Engineer: The target is an HNH domain-containing protein, possibly just one domain of it: MHKQTKATSISKSVKCAVYERDGYRCIICESSQGQPNAHYIARSQGGLGIEENIVTLCPSCHREYDQSDKRATYKEFIRNYLMKKYPAWDENKLIYRKWRF

The starting design is this nanobody: EVQLVESGGGLVQPGGSLRLSCAASGFNIELYRLSWVRQAPGKGLEWVATISPLRARPYYVDSVKGRFTISRDNAKKSLYLQMNSLRAEDTAVYYCARAFGGGGHYYSVAYFDHRGQGTLVTVSS

How does it sit on the target?

Analyst: All structures and effects here come from computation, not experiment. Numbering runs sequentially along each chain, without an antibody scheme.

The binder spans a target loop and neighbouring helices. In CDR1, Leu31 rests against target Glu76, and Arg33 forms a salt bridge with target Glu30. In CDR2, Pro53 and Leu54 meet target Phe77, with Leu54 also covering target Ile28, Thr73 and Tyr74. Binder Ser52, Arg57 and Tyr59 gather around target Cys29, while binder Arg55 lies along target Ser60, Cys61 and Glu64. In CDR3, Phe100 touches target Asn80, Tyr81 and Lys84, and Gly102 and Tyr106 make backbone hydrogen bonds to target Ile27 and Glu30, respectively.

Engineer: Would Y106K, in CDR3, strengthen how the binder grips the target?

Analyst: No, predicted binding stays roughly where it was. Tyrosine's packing and backbone hydrogen bond with target Glu30 go, and lysine sits near the like charge of target Arg25. A new salt bridge between the binder's own Glu30 and target Lys70 may compensate. The starting design remains the running best.

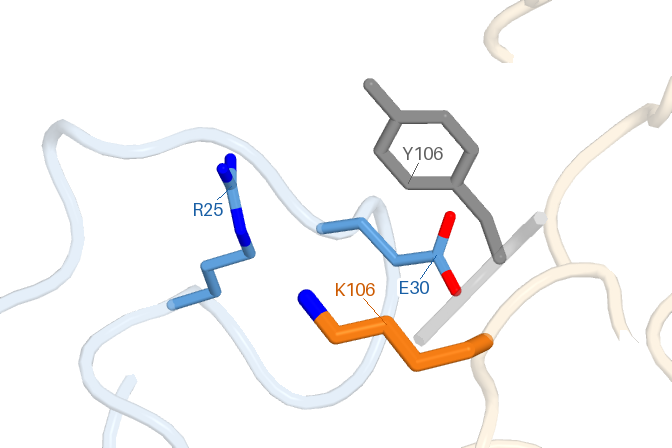
Y106K beside target Arg25 and Glu30, with the old side chain gray, the new one orange and target residues blue. The close-ups each come from a single predicted structure, whose polar contacts are dashed; a bond that most other predictions lack is treated as absent in the text.

Engineer: Is G103A, also in CDR3, bad news for binding?

Analyst: No, it's predicted to be good news, and this design becomes the running best. Glycine only grazes target Asp22 and Tyr81, and alanine has no lasting contact, so the contacts don't explain the gain. Alanine might help by limiting the loop's flexibility.

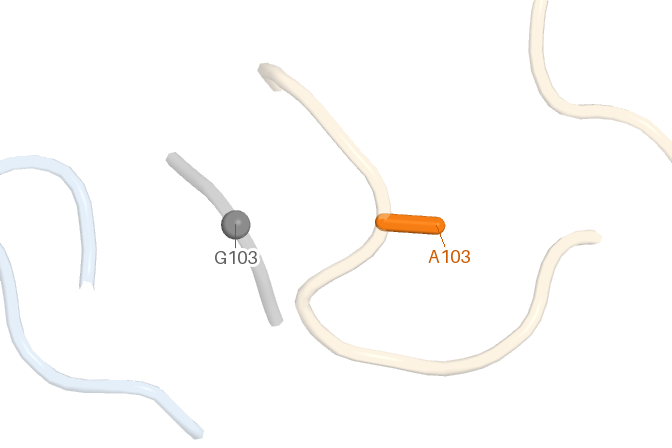
G103A, with the old binder laid onto the new pose and no target residue near enough to draw.

Engineer: Predict the consequence of R55Q, in CDR2, for target engagement.

Analyst: Probably no change in engagement. Arginine lies against target Ser60, Cys61 and Glu64, whereas glutamine keeps Cys61 and hydrogen-bonds to Ser60. A positive charge seems unnecessary here. The mutation is not carried forward.

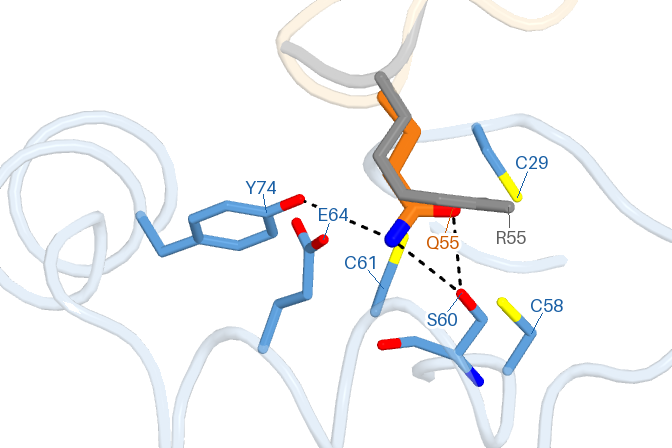
R55Q among target residues including Ser60, Cys61 and Glu64.

Engineer: Would H105E, in CDR3, tighten the grip?

Analyst: No, modelled binding is about level with the running best, which stays. Histidine only brushes target Arg25 and Glu30, so there may be little to lose. Glutamate finds no steady partner, and binder Tyr106 loses its backbone hydrogen bond to target Glu30 at no evident cost.

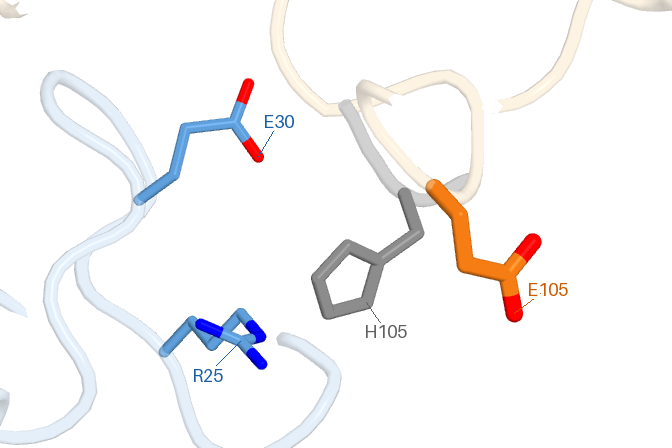
H105E with target Arg25 and Glu30.

Engineer: Is combining R33H, S52Y and Y106N, one in each CDR, bad news?

Analyst: Yes, very bad news for predicted binding. Binder Tyr52 adds packing and a hydrogen bond with target Glu30, but His33 and Asn106 give up their predecessors' hold on that residue, including the salt bridge. Binder Arg57 and Tyr59 also let go of target Cys29. No single mutation can be blamed, and none is kept.

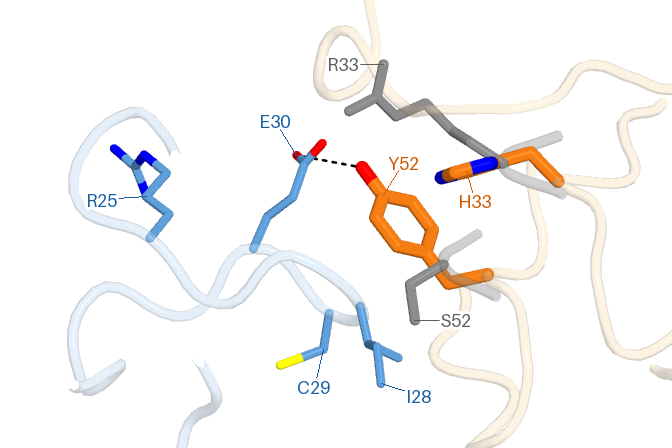
S52Y and R33H near target Arg25, Ile28, Cys29 and Glu30.

Engineer: Predict what G101V, in CDR3, does to engagement.

Analyst: Probably stronger engagement. Glycine scarcely reaches target Ile27, Phe77 and Tyr81, while valine settles against target Glu30 and Phe77. Its branched, nonpolar side chain plausibly fills space beside the aromatic ring. G101V joins G103A in the running best.

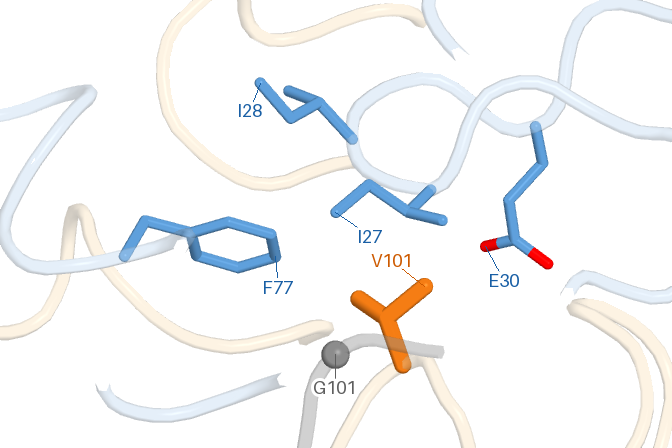
G101V with target Ile27, Ile28, Glu30 and Phe77.

Engineer: Would L31E, in CDR1, strengthen the binder's hold?

Analyst: No, it greatly weakens the predicted grip. Leucine rests on target Glu76 and Phe77, but glutamate only skims Thr73 and Phe77. Binder Leu54 and Arg55 lose some packing too. The likely trouble is trading a nonpolar contact for a negative charge near target Glu76.

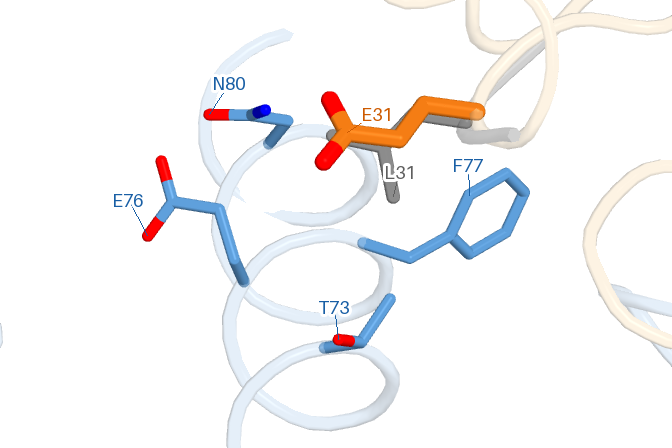
L31E facing target Thr73, Glu76, Phe77 and Asn80.

Engineer: Are R55F and Y59H in CDR2, with H105Y in CDR3, bad news for binding?

Analyst: Yes, the design is predicted to be far worse, though the contacts don't show why. Binder Phe55 keeps arginine's partners and adds target Cys29, His59 retains the hydrogen bond to that cysteine's backbone, and Tyr105 lies against target Arg25 as histidine does in the running best. Only the contact between binder Pro53 and target Ile28 disappears.

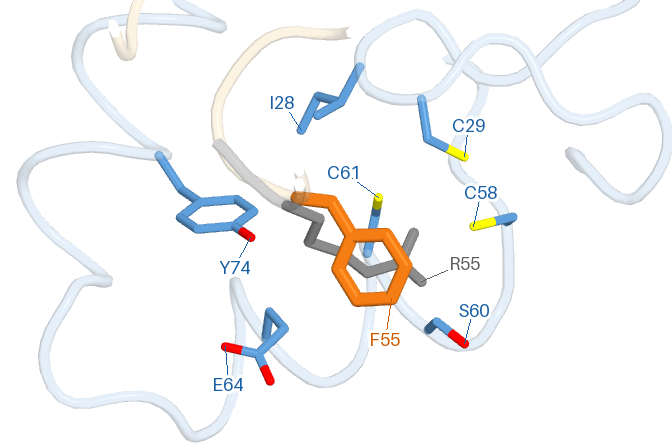
R55F among target residues including Cys29, Ser60, Cys61 and Glu64.

Engineer: What consequence do you expect from P53S, in CDR2?

Analyst: Probably weaker engagement. Proline touches target Ile28 and Phe77, and serine keeps only Phe77. Binder Arg55, Arg57 and Phe100 also shed contacts. Proline's rigid, nonpolar ring may both suit this hydrophobic patch and hold the loop in shape, and it stays.

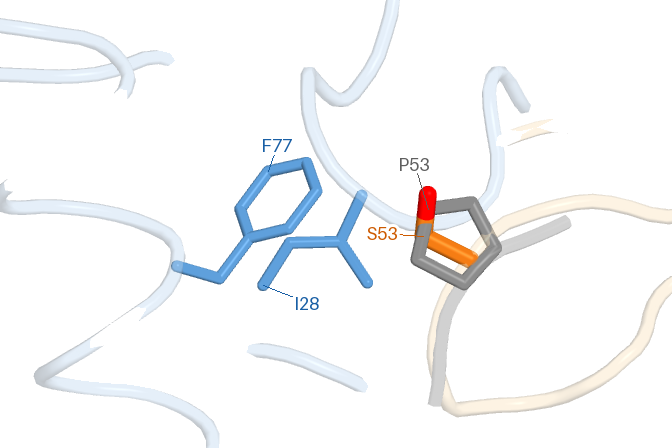
P53S beside target Ile28 and Phe77.

Engineer: Would L54I and R55V in CDR2, plus H105R in CDR3, strengthen the grip?

Analyst: Yes, together they strengthen predicted binding. Binder Ile54 keeps leucine's partners, target Ile28, Thr73, Tyr74 and Phe77. Val55 retains target Cys61 and exchanges Ser60 and Glu64 for the nonpolar Ile28. Arg105 gains a salt bridge to target Glu30, although it lies against the like-charged target Arg25. Elsewhere, binder Val101 picks up target Asn80 and Tyr81 as binder Phe100 leaves Tyr81. Both hydrophobic fit and charge pairing could contribute, but the credit can't be divided. All three mutations enter the running best.

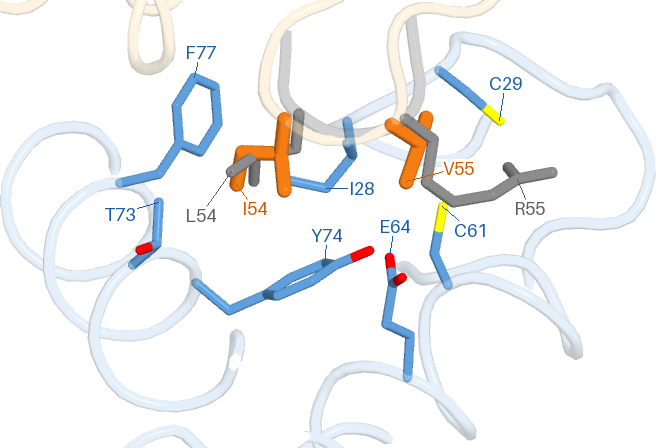
L54I and R55V with target residues including Ile28, Cys61, Thr73, Tyr74 and Phe77.

Engineer: Is R33G, in CDR1, bad news for the binder?

Analyst: Yes, computed binding is far weaker. Glycine has no side chain to replace arginine's salt bridge with target Glu30, and the bridge from binder Glu30 to target Lys70 goes as well. Binder Arg105 adds a backbone hydrogen bond to target Glu30, apparently a poor substitute.

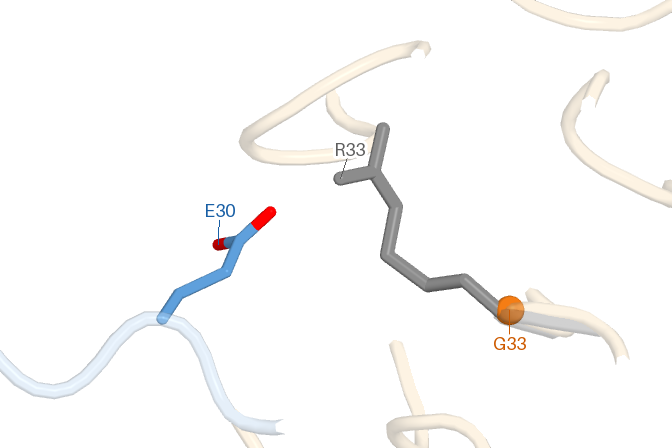
R33G opposite target Glu30.

Engineer: Predict the consequence of L31Y and R33H in CDR1, together with P53F in CDR2.

Analyst: Probably much weaker engagement. In the running best, Leu31 and Pro53 both meet target Phe77, and Arg33 pairs with target Glu30. The new design can't be placed reliably on the target, so its contacts are unknown. Crowding by the larger rings and loss of the charge are only possible explanations.

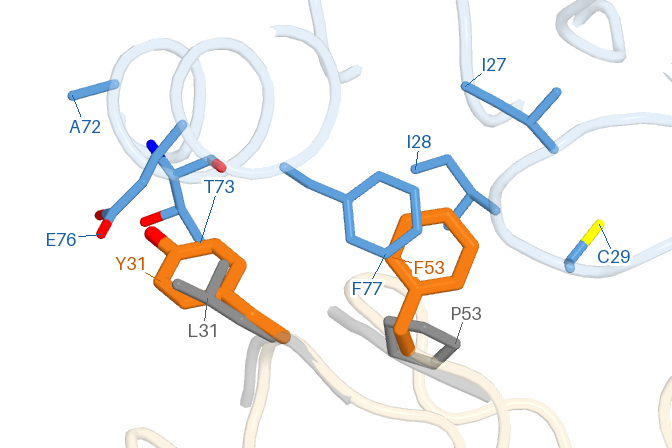
P53F and L31Y, laid onto the earlier design's pose, near target residues including Ile28, Glu76 and Phe77.

Engineer: Would P53W alone improve the grip?

Analyst: No, the expected grip is far weaker. Proline fits against target Phe77, whereas the tryptophan design yields no trustworthy binding arrangement. Since small, polar serine also falls short, bulk is unlikely to be the whole story, and proline's shape may matter.

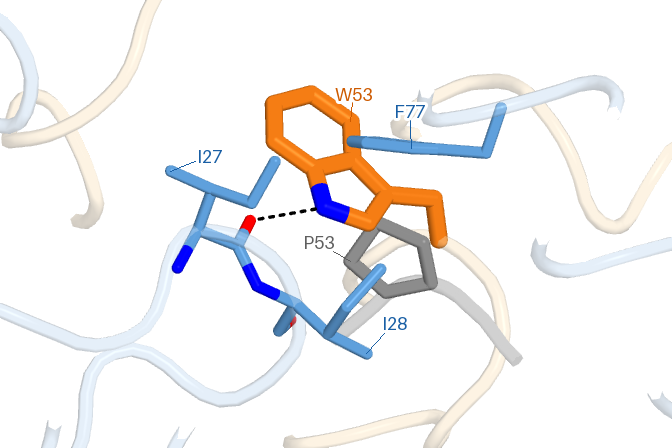
P53W with target Ile27, Ile28 and Phe77.

Engineer: Are S52L and R57N in CDR2, with Y106H in CDR3, bad news?

Analyst: Yes, very bad news in the predictions. Binder Leu52 reaches target Glu30 as well as Cys29, but Asn57 keeps just a trace of arginine's contact with Cys29, and His106 loses tyrosine's hold on target Glu30. Binder Tyr59's hydrogen bond disappears, as in the design containing S52Y. A larger residue at 52 may displace its neighbours, though neither design isolates that effect.

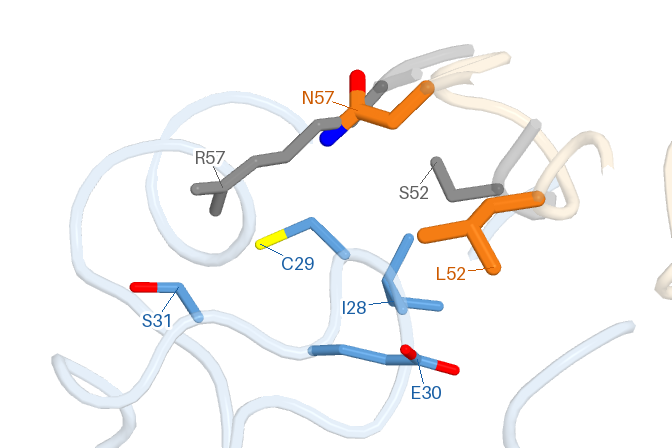
S52L and R57N along target Ile28, Cys29, Glu30 and Ser31.

Engineer: Predict how E30N, in the binder's CDR1, affects engagement.

Analyst: Probably weaker engagement. The binder's glutamate forms a salt bridge with target Lys70 and leans on Thr73, while the shorter, neutral asparagine hardly reaches Thr73. Contacts also shuffle between binder Phe100 and Val101. The lost charge pair is the simplest explanation, and glutamate stays.

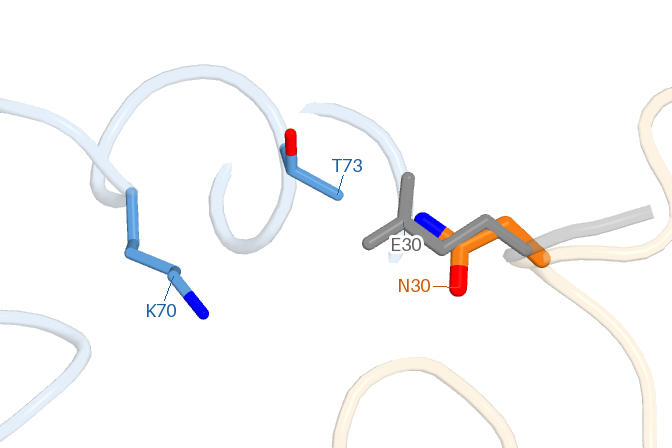
Binder mutation E30N with target Lys70 and Thr73.

Engineer: Would N28D and R33G in CDR1, plus F112L in CDR3, strengthen binding?

Analyst: No, they sharply weaken the modelled grip. Binder positions 28 and 112 have no stable target contact before or after, while the salt bridges to target Glu30 and Lys70 vanish again. R33G causes a large drop alone, so it could account for this one.

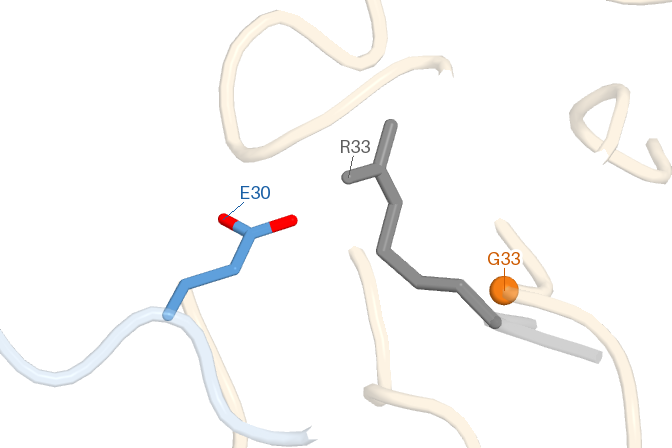
R33G and target Glu30.

Engineer: Is I54L in CDR2, with F100L and R105G in CDR3, bad news for binding?

Analyst: Yes, predicted binding falls far below the running best. Binder Leu54 misses target Thr73, Leu100 makes firmer contact than phenylalanine with target Lys84, and Gly105 loses both the salt bridge to target Glu30 and the packing against Arg25. Binder Glu30 also releases target Lys70 and Thr73. Earlier designs accommodate Leu54, which casts suspicion on the other mutations without separating them.

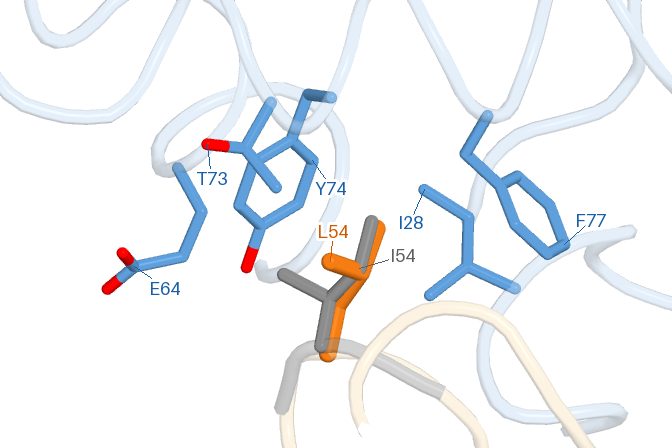
I54L among target residues including Ile28, Thr73, Tyr74 and Phe77.

Engineer: Predict the consequence of R33N, in CDR1.

Analyst: Probably far weaker engagement. Asparagine makes no lasting contact where arginine pairs with target Glu30. Binder Glu30 loses its bridge to target Lys70, and binder Ser52 leaves target Cys29. Taken with R33G, this suggests the position needs arginine's reach and charge, and polarity alone won't do.

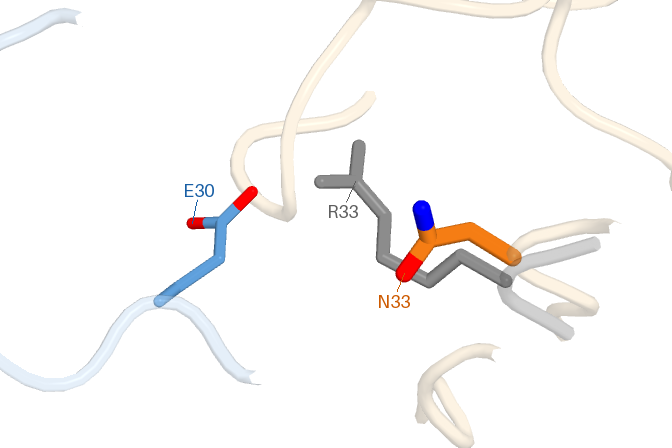
R33N across from target Glu30.

Engineer: Would L31H, in CDR1, strengthen the grip?

Analyst: No, the computed grip is much weaker. Histidine keeps leucine's contact with target Glu76 but loses Phe77. Binder Glu30 comes away from target Lys70 and Thr73, and binder Val55 from target Cys61. As with L31E, a more polar side chain seems a poor partner for the target's phenyl ring.

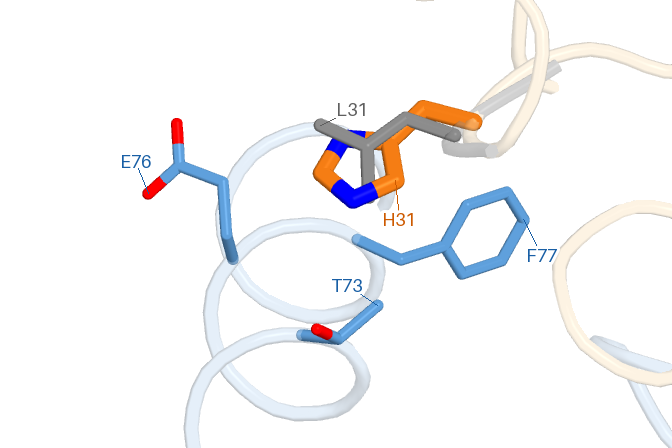
L31H beside target Thr73, Glu76 and Phe77.

Engineer: Which design is best overall?

Analyst: The one carrying L54I, R55V, G101V, G103A and H105R. It is predicted to bind far better than the start, with a confidently modelled interface. Its sequence is: EVQLVESGGGLVQPGGSLRLSCAASGFNIELYRLSWVRQAPGKGLEWVATISPIVARPYYVDSVKGRFTISRDNAKKSLYLQMNSLRAEDTAVYYCARAFVGAGRYYSVAYFDHRGQGTLVTVSS

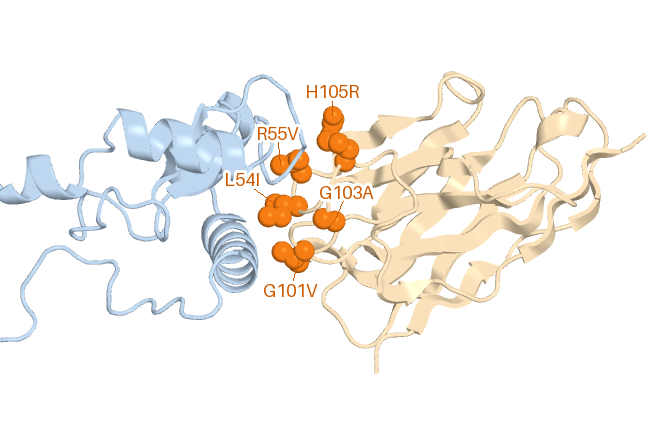
The whole final complex, with the target pale blue, the binder pale orange and side chains that differ from the start as orange spheres.

Engineer: What does this target want from a binder?

Analyst: The predictions favor compact nonpolar side chains over the surface around target Ile28, Phe77 and Tyr81. On the binder, that means leucine at 31, proline at 53, isoleucine or leucine at 54, and valine at 101. Position 55 is more permissive, accepting arginine, glutamine or, in combination, valine. Alanine is favored over glycine at 103 despite making no steady contact.

Around that patch, they favor paired charges, above all binder Arg33 with target Glu30, and also binder Glu30 with target Lys70. Binder Arg105 reaches target Glu30 too, though its benefit is never isolated. Binder Ser52, Arg57 and Tyr59 seem worth keeping around target Cys29, on the evidence of combined mutations only.

The predictions argue against polar replacements at binder position 31, serine or bulky aromatics at 53, and removing the charge at 30 or 33. They also give little reward for a new contact when its neighbours lose theirs.